Side-chain swaps in an antibody against a HicA family toxin

The target was an addiction module toxin of the HicA family, from Lactobacillaceae.

Target sequence: MVEYNFKKLSKMAKTKGFEVVRIKGSHHQFLNKTTRELVTIPNHGNNPIAKGTAQKIIKALGYK

Starting antibody Fv, with VH and VL each numbered sequentially: VH: QITLKESGPTLVKPTQTLTLTCTFSGFSADTDVYYLSWIRQPPGKALEWLASIFSDDDKHNNPSLKSRLTVTKDTSKNQVVLTMTNMDPVDTATYYCARADLEIFGTGGFDVWGQGTLVTVSS VL: DIQMTQSPSSLSTSVGDRVTITCRASQGVRNNFAWYQQKPGKAPKLLIYAASKLASGVASRFSGSGSGTDFTFTISSLQPEDVATYFCQQFRDGVDTFGQGTKLEIK

Modelled complex:
Amino acid sequence: MVEYNFKKLSKMAKTKGFEVVRIKGSHHQFLNKTTRELVTIPNHGNNPIAKGTAQKIIKALGYK
Amino acid sequence: QITLKESGPTLVKPTQTLTLTCTFSGFSADTDVYYLSWIRQPPGKALEWLASIFSDDDKHNNPSLKSRLTVTKDTSKNQVVLTMTNMDPVDTATYYCARADLEIFGTGGFDVWGQGTLVTVSS
Amino acid sequence: DIQMTQSPSSLSTSVGDRVTITCRASQGVRNNFAWYQQKPGKAPKLLIYAASKLASGVASRFSGSGSGTDFTFTISSLQPEDVATYFCQQFRDGVDTFGQGTKLEIK
Repeated sequence: MVEYNFKKLSKMAKTKGFEVVRIKGSHHQFLNKTTRELVTIPNHGNNPIAKGTAQKIIKALGYK
Repeated sequence: QITLKESGPTLVKPTQTLTLTCTFSGFSADTDVYYLSWIRQPPGKALEWLASIFSDDDKHNNPSLKSRLTVTKDTSKNQVVLTMTNMDPVDTATYYCARADLEIFGTGGFDVWGQGTLVTVSS
Repeated sequence: DIQMTQSPSSLSTSVGDRVTITCRASQGVRNNFAWYQQKPGKAPKLLIYAASKLASGVASRFSGSGSGTDFTFTISSLQPEDVATYFCQQFRDGVDTFGQGTKLEIK
């Protein structure tokens, strides 16, 4: 079973052209300035992000 | 209540530089995530995107006009300024300022427009 | 560059009729796509965003569908106040590209 944390999802976001444009508490807002798509990734340190939330983020980043 | 208002000259001569100002209110220039654009429309013709600026000051220009356009933002005055060099009669159009709110999940279009200002380029 | 082909360029129909306007993008744009209404002398008004989502305050007779390259805008029952020019827009490639517009009139 693949677990996703903030570091892994952030790397995936950067690979798809997203960059952090704002941080609200633990929530990092990633923007792709070409497509104008905004994706929020929670930073729980090394702790896994809930599977459902991680899958929604992966889809929003364009991996699905 | 979000508003945008264009201001500047309504008549310029060929070869002159046009400077237009968009004054905005109702959202935070410093903390919100947005995309402000200049879009023009020649009489009876389609809309043409000119240039845009993100909330963090990154800029996008229409490649076909890139060398003529400069866009800047002054957050202390809530203003975005367009400069367009070497005006020609074909540049006669209504010039609009428009905003896209980027904090909506998914993709949004330009949800707020100014009233537009007609700029005539004539001798 | 992504080209936008909008059809028809003009349309004349009756109050109560169903209106359909189409746009085709030369490349896939997913749902980075919007529809606007513009009345004479006025700024455009956003009707549909994300290809199919109704903008706030917009009447439910307006709808959009499609993704990728083929997009459809529909007015289910034309009202007199819907006389306007309608434009599509794509923004997938960092460039905002508008269709040439469809002028809608009532017979």

All structures and binding effects described here were predicted by a model, and none was measured in a laboratory.

Design 1. The swap VH p.Ser55Trp replaced a CDR-H2 serine that had no stable contact with the target. It was predicted to boost binding and became part of the parent sequence. The tryptophan lay against target Val21, Leu31 and Lys33, where its broad ring probably buried nonpolar surface that serine could not reach. A potentially repulsive pairing of VH Asp56 with target Glu19 also disappeared.

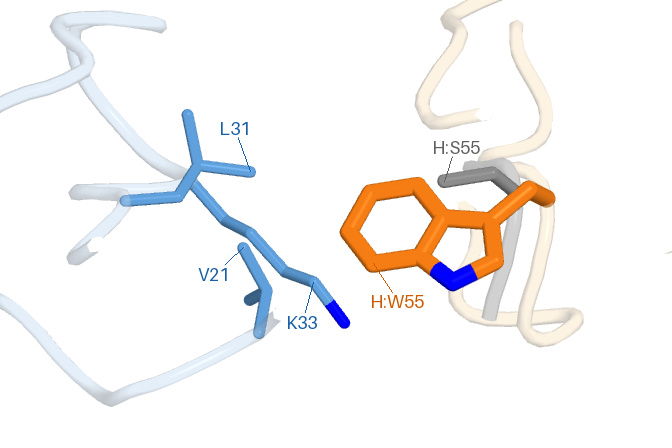
VH p.Ser55Trp beside target Val21, Leu31 and Lys33, with the old side chain gray, the new one orange and target residues blue. Each close-up shows one of several predicted models, with close polar atoms joined by dashes; the discussion ignores those that don't recur across predictions.

Design 2. In CDR-H1, VH p.Tyr35Glu replaced a tyrosine that rested against target Arg36 and hydrogen-bonded to it. Predicted binding was about the same, so the parent sequence stood. Glutamate formed a salt bridge with that arginine, but VL Phe91 lost its contact there, and VL Gly94 lost a backbone hydrogen bond to target Thr34. The gains and losses may have cancelled.

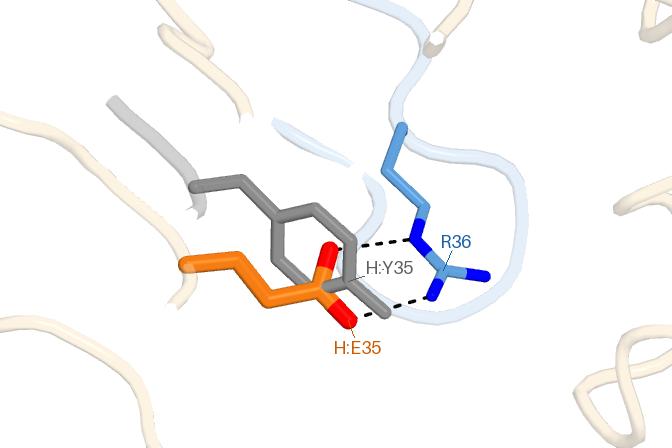
VH p.Tyr35Glu with target Arg36.

Design 3. VL p.Arg30Phe put an aromatic ring in place of a CDR-L1 arginine that formed a salt bridge with target Glu37. The swap was predicted to diminish binding and was dropped. Phenylalanine only grazed the glutamate, and its uncharged ring apparently offered nothing to replace the charge pairing.

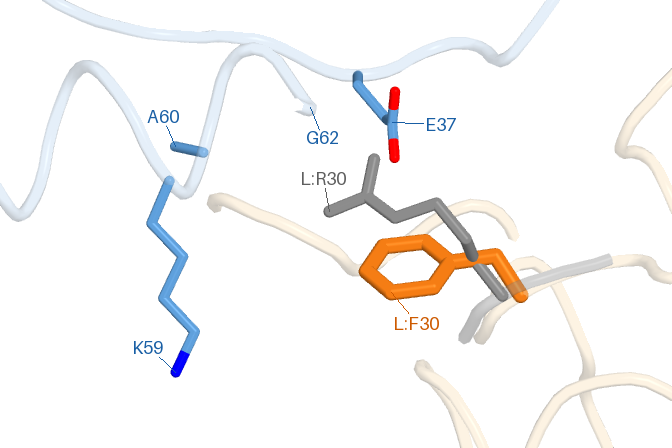
VL p.Arg30Phe with target Glu37, Lys59, Ala60 and Gly62.

Design 4. VL p.Arg92Pro changed a CDR-L3 arginine that leaned on target Thr35 and paired with target Glu37. Predicted binding fell sharply, and the parent sequence was kept. Proline made no lasting contact, the antibody shifted on the target, and VL Asn32 lost its hydrogen bond to the backbone of target Thr35. Beyond removing the arginine's contacts, proline may have distorted the loop by restricting its backbone.

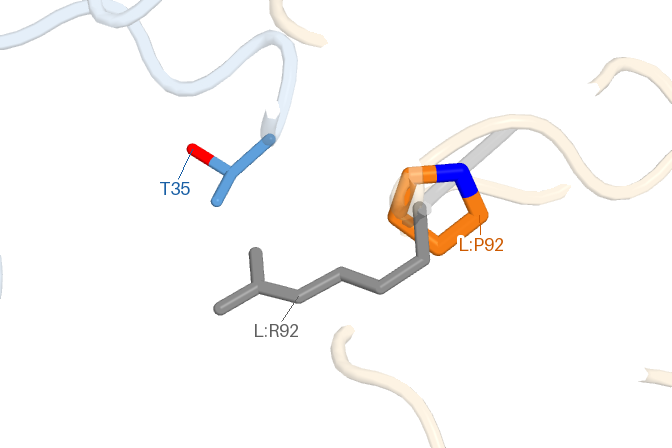
VL p.Arg92Pro near target Thr35, with the old binder overlaid on the new pose.

Design 5. Also in CDR-L3, VL p.Asp96Ser removed an aspartate that formed a salt bridge with target Arg36. This was predicted to diminish binding greatly and was discarded. The model could not place the antibody reliably, leaving its new contacts unknown. A neutral serine cannot balance arginine's charge, so the original bridge probably served as an anchor.

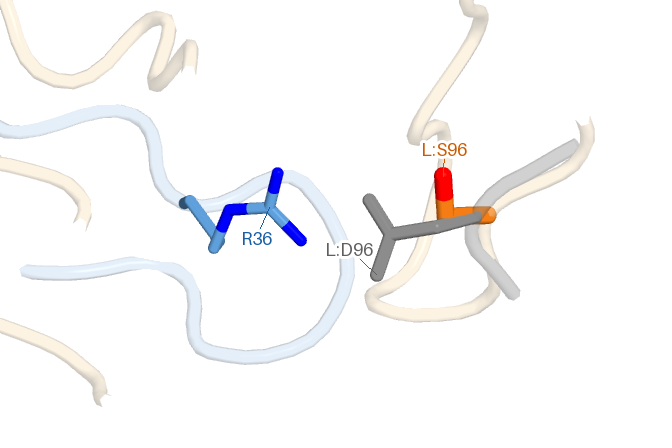
VL p.Asp96Ser near target Arg36, with the variant overlaid on the earlier design's pose.

Design 6. This design combined VH p.Tyr35Thr, p.Ala100Pro and p.Phe110Tyr with VL p.Phe91Pro. VH Tyr35 and VL Phe91 had both lain against target Arg36, VH Phe110 had brushed it, and VH Ala100 had made no regular contact. The set was predicted to diminish binding and was not kept. VH Tyr110 gained a hydrogen bond to the arginine and VL Pro91 still touched it, but VH Thr35 did not. VL Arg92 also lost its hold on target Thr35 and Glu37. The prolines may have reshaped their loops, though no single swap could be blamed.

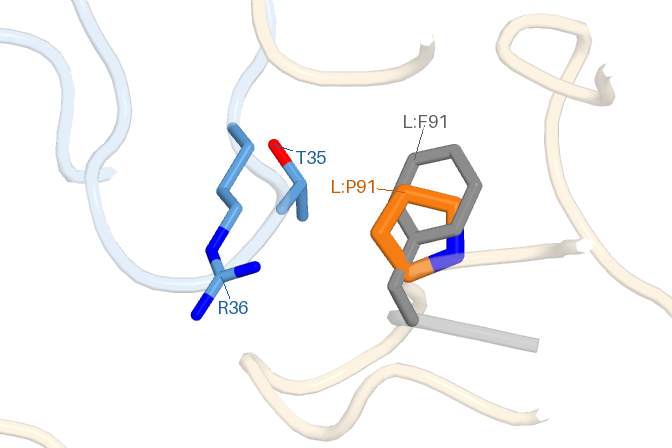
VL p.Phe91Pro with target Thr35 and Arg36.

Design 7. VH p.His60Asp, p.Glu103Gln and p.Gly106Lys came with VL p.Asn31His. The old contacts were all faint: VH His60 with target Lys33 and Thr34, VH Glu103 with target Leu38, VH Gly106 with target Arg36 and Leu38, and VL Asn31 with target Glu37. The model predicted diminished binding, and the parent sequence stayed. VL His31 hydrogen-bonded to target Glu37, while VH Lys106 found no partner and the other new residues remained marginal. These contacts did not clearly explain the decline.

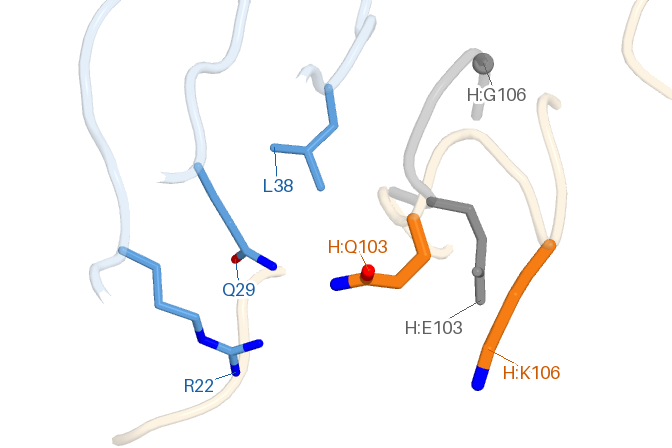
VH p.Glu103Gln and p.Gly106Lys with target Arg22, Gln29 and Leu38.

Design 8. VH p.Phe54Trp and p.His60Glu were joined by VL p.Arg30Thr and p.Asn32Leu. In VH, Phe54 had covered target Leu31 and Lys33, and His60 had skimmed target Lys33 and Thr34. In VL, Arg30 had paired with target Glu37, and Asn32 had hydrogen-bonded to the backbone of target Thr35. Together the swaps were predicted to diminish binding, and all were dropped. The pose moved, with VH Trp54 keeping the old ring's partners and VL Leu32 meeting target Arg36. Losing the VL salt bridge and hydrogen bond plausibly outweighed that new packing.

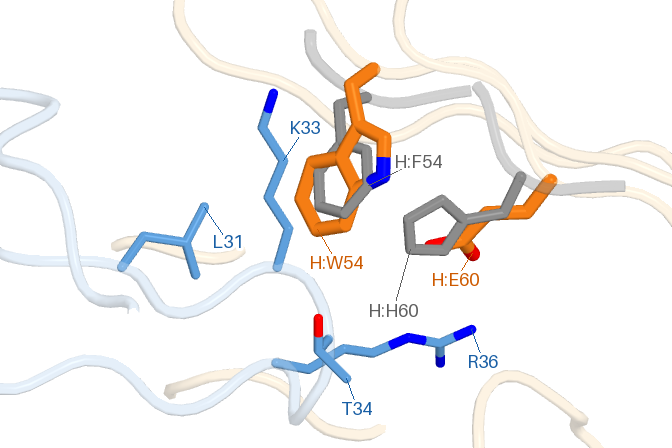
VH p.Phe54Trp and p.His60Glu with target Leu31, Lys33, Thr34 and Arg36.

Design 9. VH p.Tyr35Glu returned, alongside VH p.Gly106Asn, VL p.Arg92Phe and VL p.Asp93Ser. VH Tyr35 had engaged target Arg36, and VL Arg92 had held target Thr35 and Glu37. VH Gly106 had only brushed target Arg36 and Leu38, as VL Asp93 had target Thr34. The combination was predicted to boost binding and became the parent sequence. VH Glu35 formed a salt bridge with target Arg36, VH Asn106 nestled against target Leu38 and hydrogen-bonded to its backbone, and VL Phe92 preserved the contact with target Thr35. A backbone hydrogen bond also appeared between VH Thr107 and target Arg36. Since VH Glu35 alone had changed little, the new CDR-H3 contacts may have mattered, but this design did not isolate them.

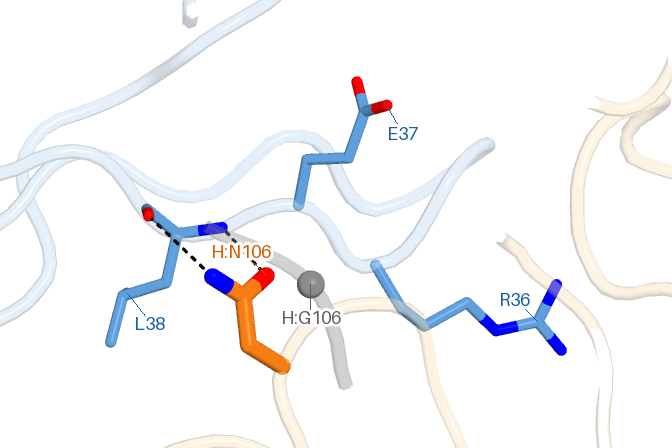
VH p.Gly106Asn with target Arg36, Glu37 and Leu38.

Design 10. VH p.Thr107Gly removed the side chain from the CDR-H3 residue whose backbone bonded to that of target Arg36. A boost in binding was predicted, and the swap was carried forward. Glycine kept the same hydrogen bond, so the contacts alone did not explain the gain. Its flexibility and small size perhaps let the loop make that bond with less strain.

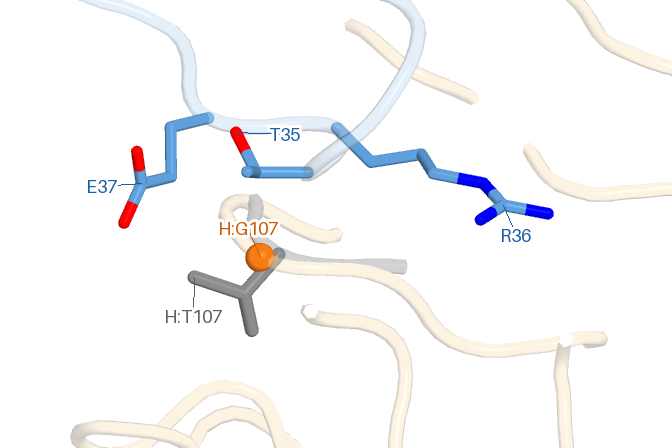
VH p.Thr107Gly with target Thr35, Arg36 and Glu37.

Design 11. VH p.Ser52Gly, p.Phe105Val and p.Phe110Trp were combined with VL p.Phe91Arg. The old VH residues had lightly touched target Arg36, while VL Phe91 had pressed against it. This set was predicted to diminish binding and was left behind. VL Arg91 still lay against the target arginine, bringing positive charges together. Repulsion was a likely contributor, although the VH swaps could not be ruled out.

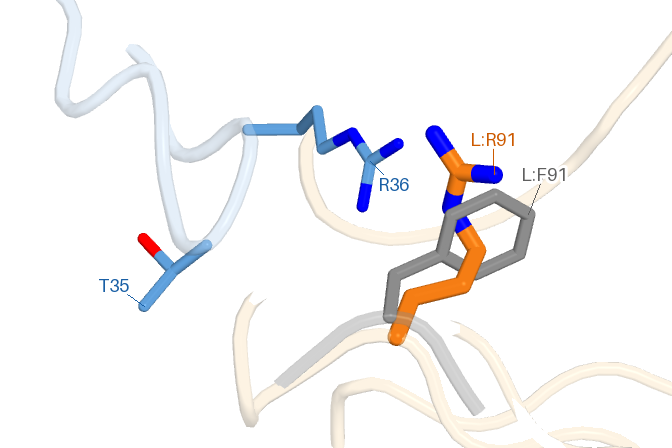
VL p.Phe91Arg with target Thr35 and Arg36.

Design 12. VH p.Gly107Val added a branched side chain where glycine made its backbone bond to target Arg36. Predicted binding diminished, so glycine stayed. That bond vanished, along with the contacts of VH Asn106 with target Leu38 and of VL Phe91 with target Arg36. Valine and threonine both branch next to the backbone and both fared worse than glycine, suggesting that this shape suited the loop poorly.

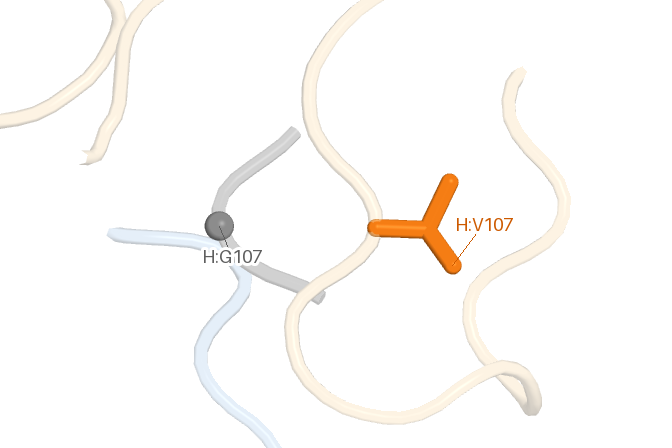
VH p.Gly107Val, with the old binder overlaid on the new pose.

Design 13. VH p.Asn106Phe replaced the asparagine that touched target Leu38 and hydrogen-bonded to its backbone. The swap was predicted to diminish binding and was not adopted. Phenylalanine made only glancing contact with target Arg36 and Leu38. A nonpolar ring might seem a natural neighbor for leucine, but this position apparently favored a small amide able to bond to the backbone.

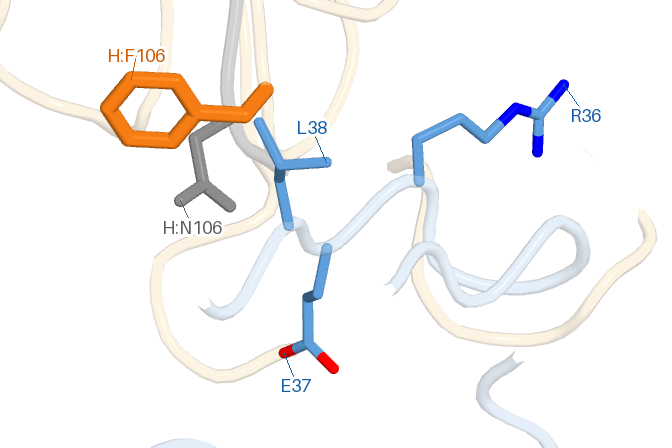
VH p.Asn106Phe with target Arg36, Glu37 and Leu38.

Design 14. VH p.Val33Leu lengthened a CDR-H1 side chain that just reached target Val21, Arg22 and Leu31. Predicted binding hardly moved, and the parent sequence kept valine. Leucine sat more closely against target Val21 and Arg22, but VH Leu102 lost its packing with target Leu31, as did VH Glu103 with target Arg22. The extra bulk seemed to trade one set of contacts for another.

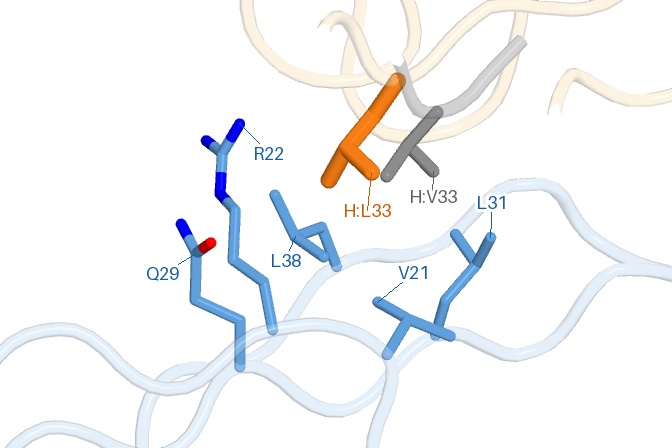
VH p.Val33Leu with target Val21, Arg22, Gln29, Leu31 and Leu38.

Design 15. VL p.Phe92His exchanged the ring resting on target Thr35 for a smaller, more polar one. Binding was predicted to stay roughly level, and phenylalanine was retained. Histidine kept the contact, suggesting that either ring could supply it. Elsewhere, VL Arg30 gained a hydrogen bond to the backbone of target Ala60, while VL Asn32 lost its bond to target Thr35.

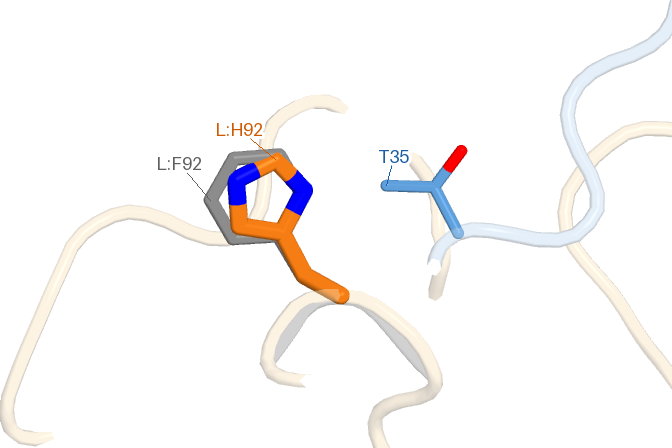
VL p.Phe92His with target Thr35.

The best overall was design 10, predicted to bind far better than the start. It carried VH p.Tyr35Glu, p.Ser55Trp, p.Gly106Asn and p.Thr107Gly, with VL p.Arg92Phe and p.Asp93Ser.

Final sequence: VH: QITLKESGPTLVKPTQTLTLTCTFSGFSADTDVYELSWIRQPPGKALEWLASIFWDDDKHNNPSLKSRLTVTKDTSKNQVVLTMTNMDPVDTATYYCARADLEIFNGGGFDVWGQGTLVTVSS VL: DIQMTQSPSSLSTSVGDRVTITCRASQGVRNNFAWYQQKPGKAPKLLIYAASKLASGVASRFSGSGSGTDFTFTISSLQPEDVATYFCQQFFSGVDTFGQGTKLEIK

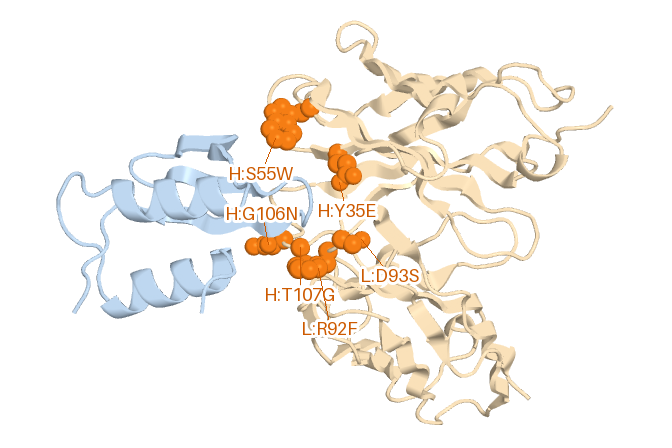
The final complex, with the target pale blue, the binder pale orange and side chains that differ from the start as orange spheres.

The predictions favored a binder built around target Arg36, with acidic side chains at VL 96 and VH 35 (where tyrosine did about as well) and nonpolar packing from VL Phe91 and VH Leu102. They favored a large aromatic at VH 55 over target Val21, Leu31 and Lys33. In CDR-H3, asparagine at VH 106 and glycine at VH 107 suited bonding to the target backbone. Charge pairs completed the modelled interface: VL Arg30 with target Glu37, VH Asp56 and Asp58 with target Lys33, and VH Glu103 with target Arg22. VL 92 accepted several side chains able to rest on target Thr35. The predictions argued most strongly against proline there and against losing the acid at VL 96. They also disfavored phenylalanine at VL 30 or VH 106, branching at VH 107 and, less certainly, a positive charge at VL 91.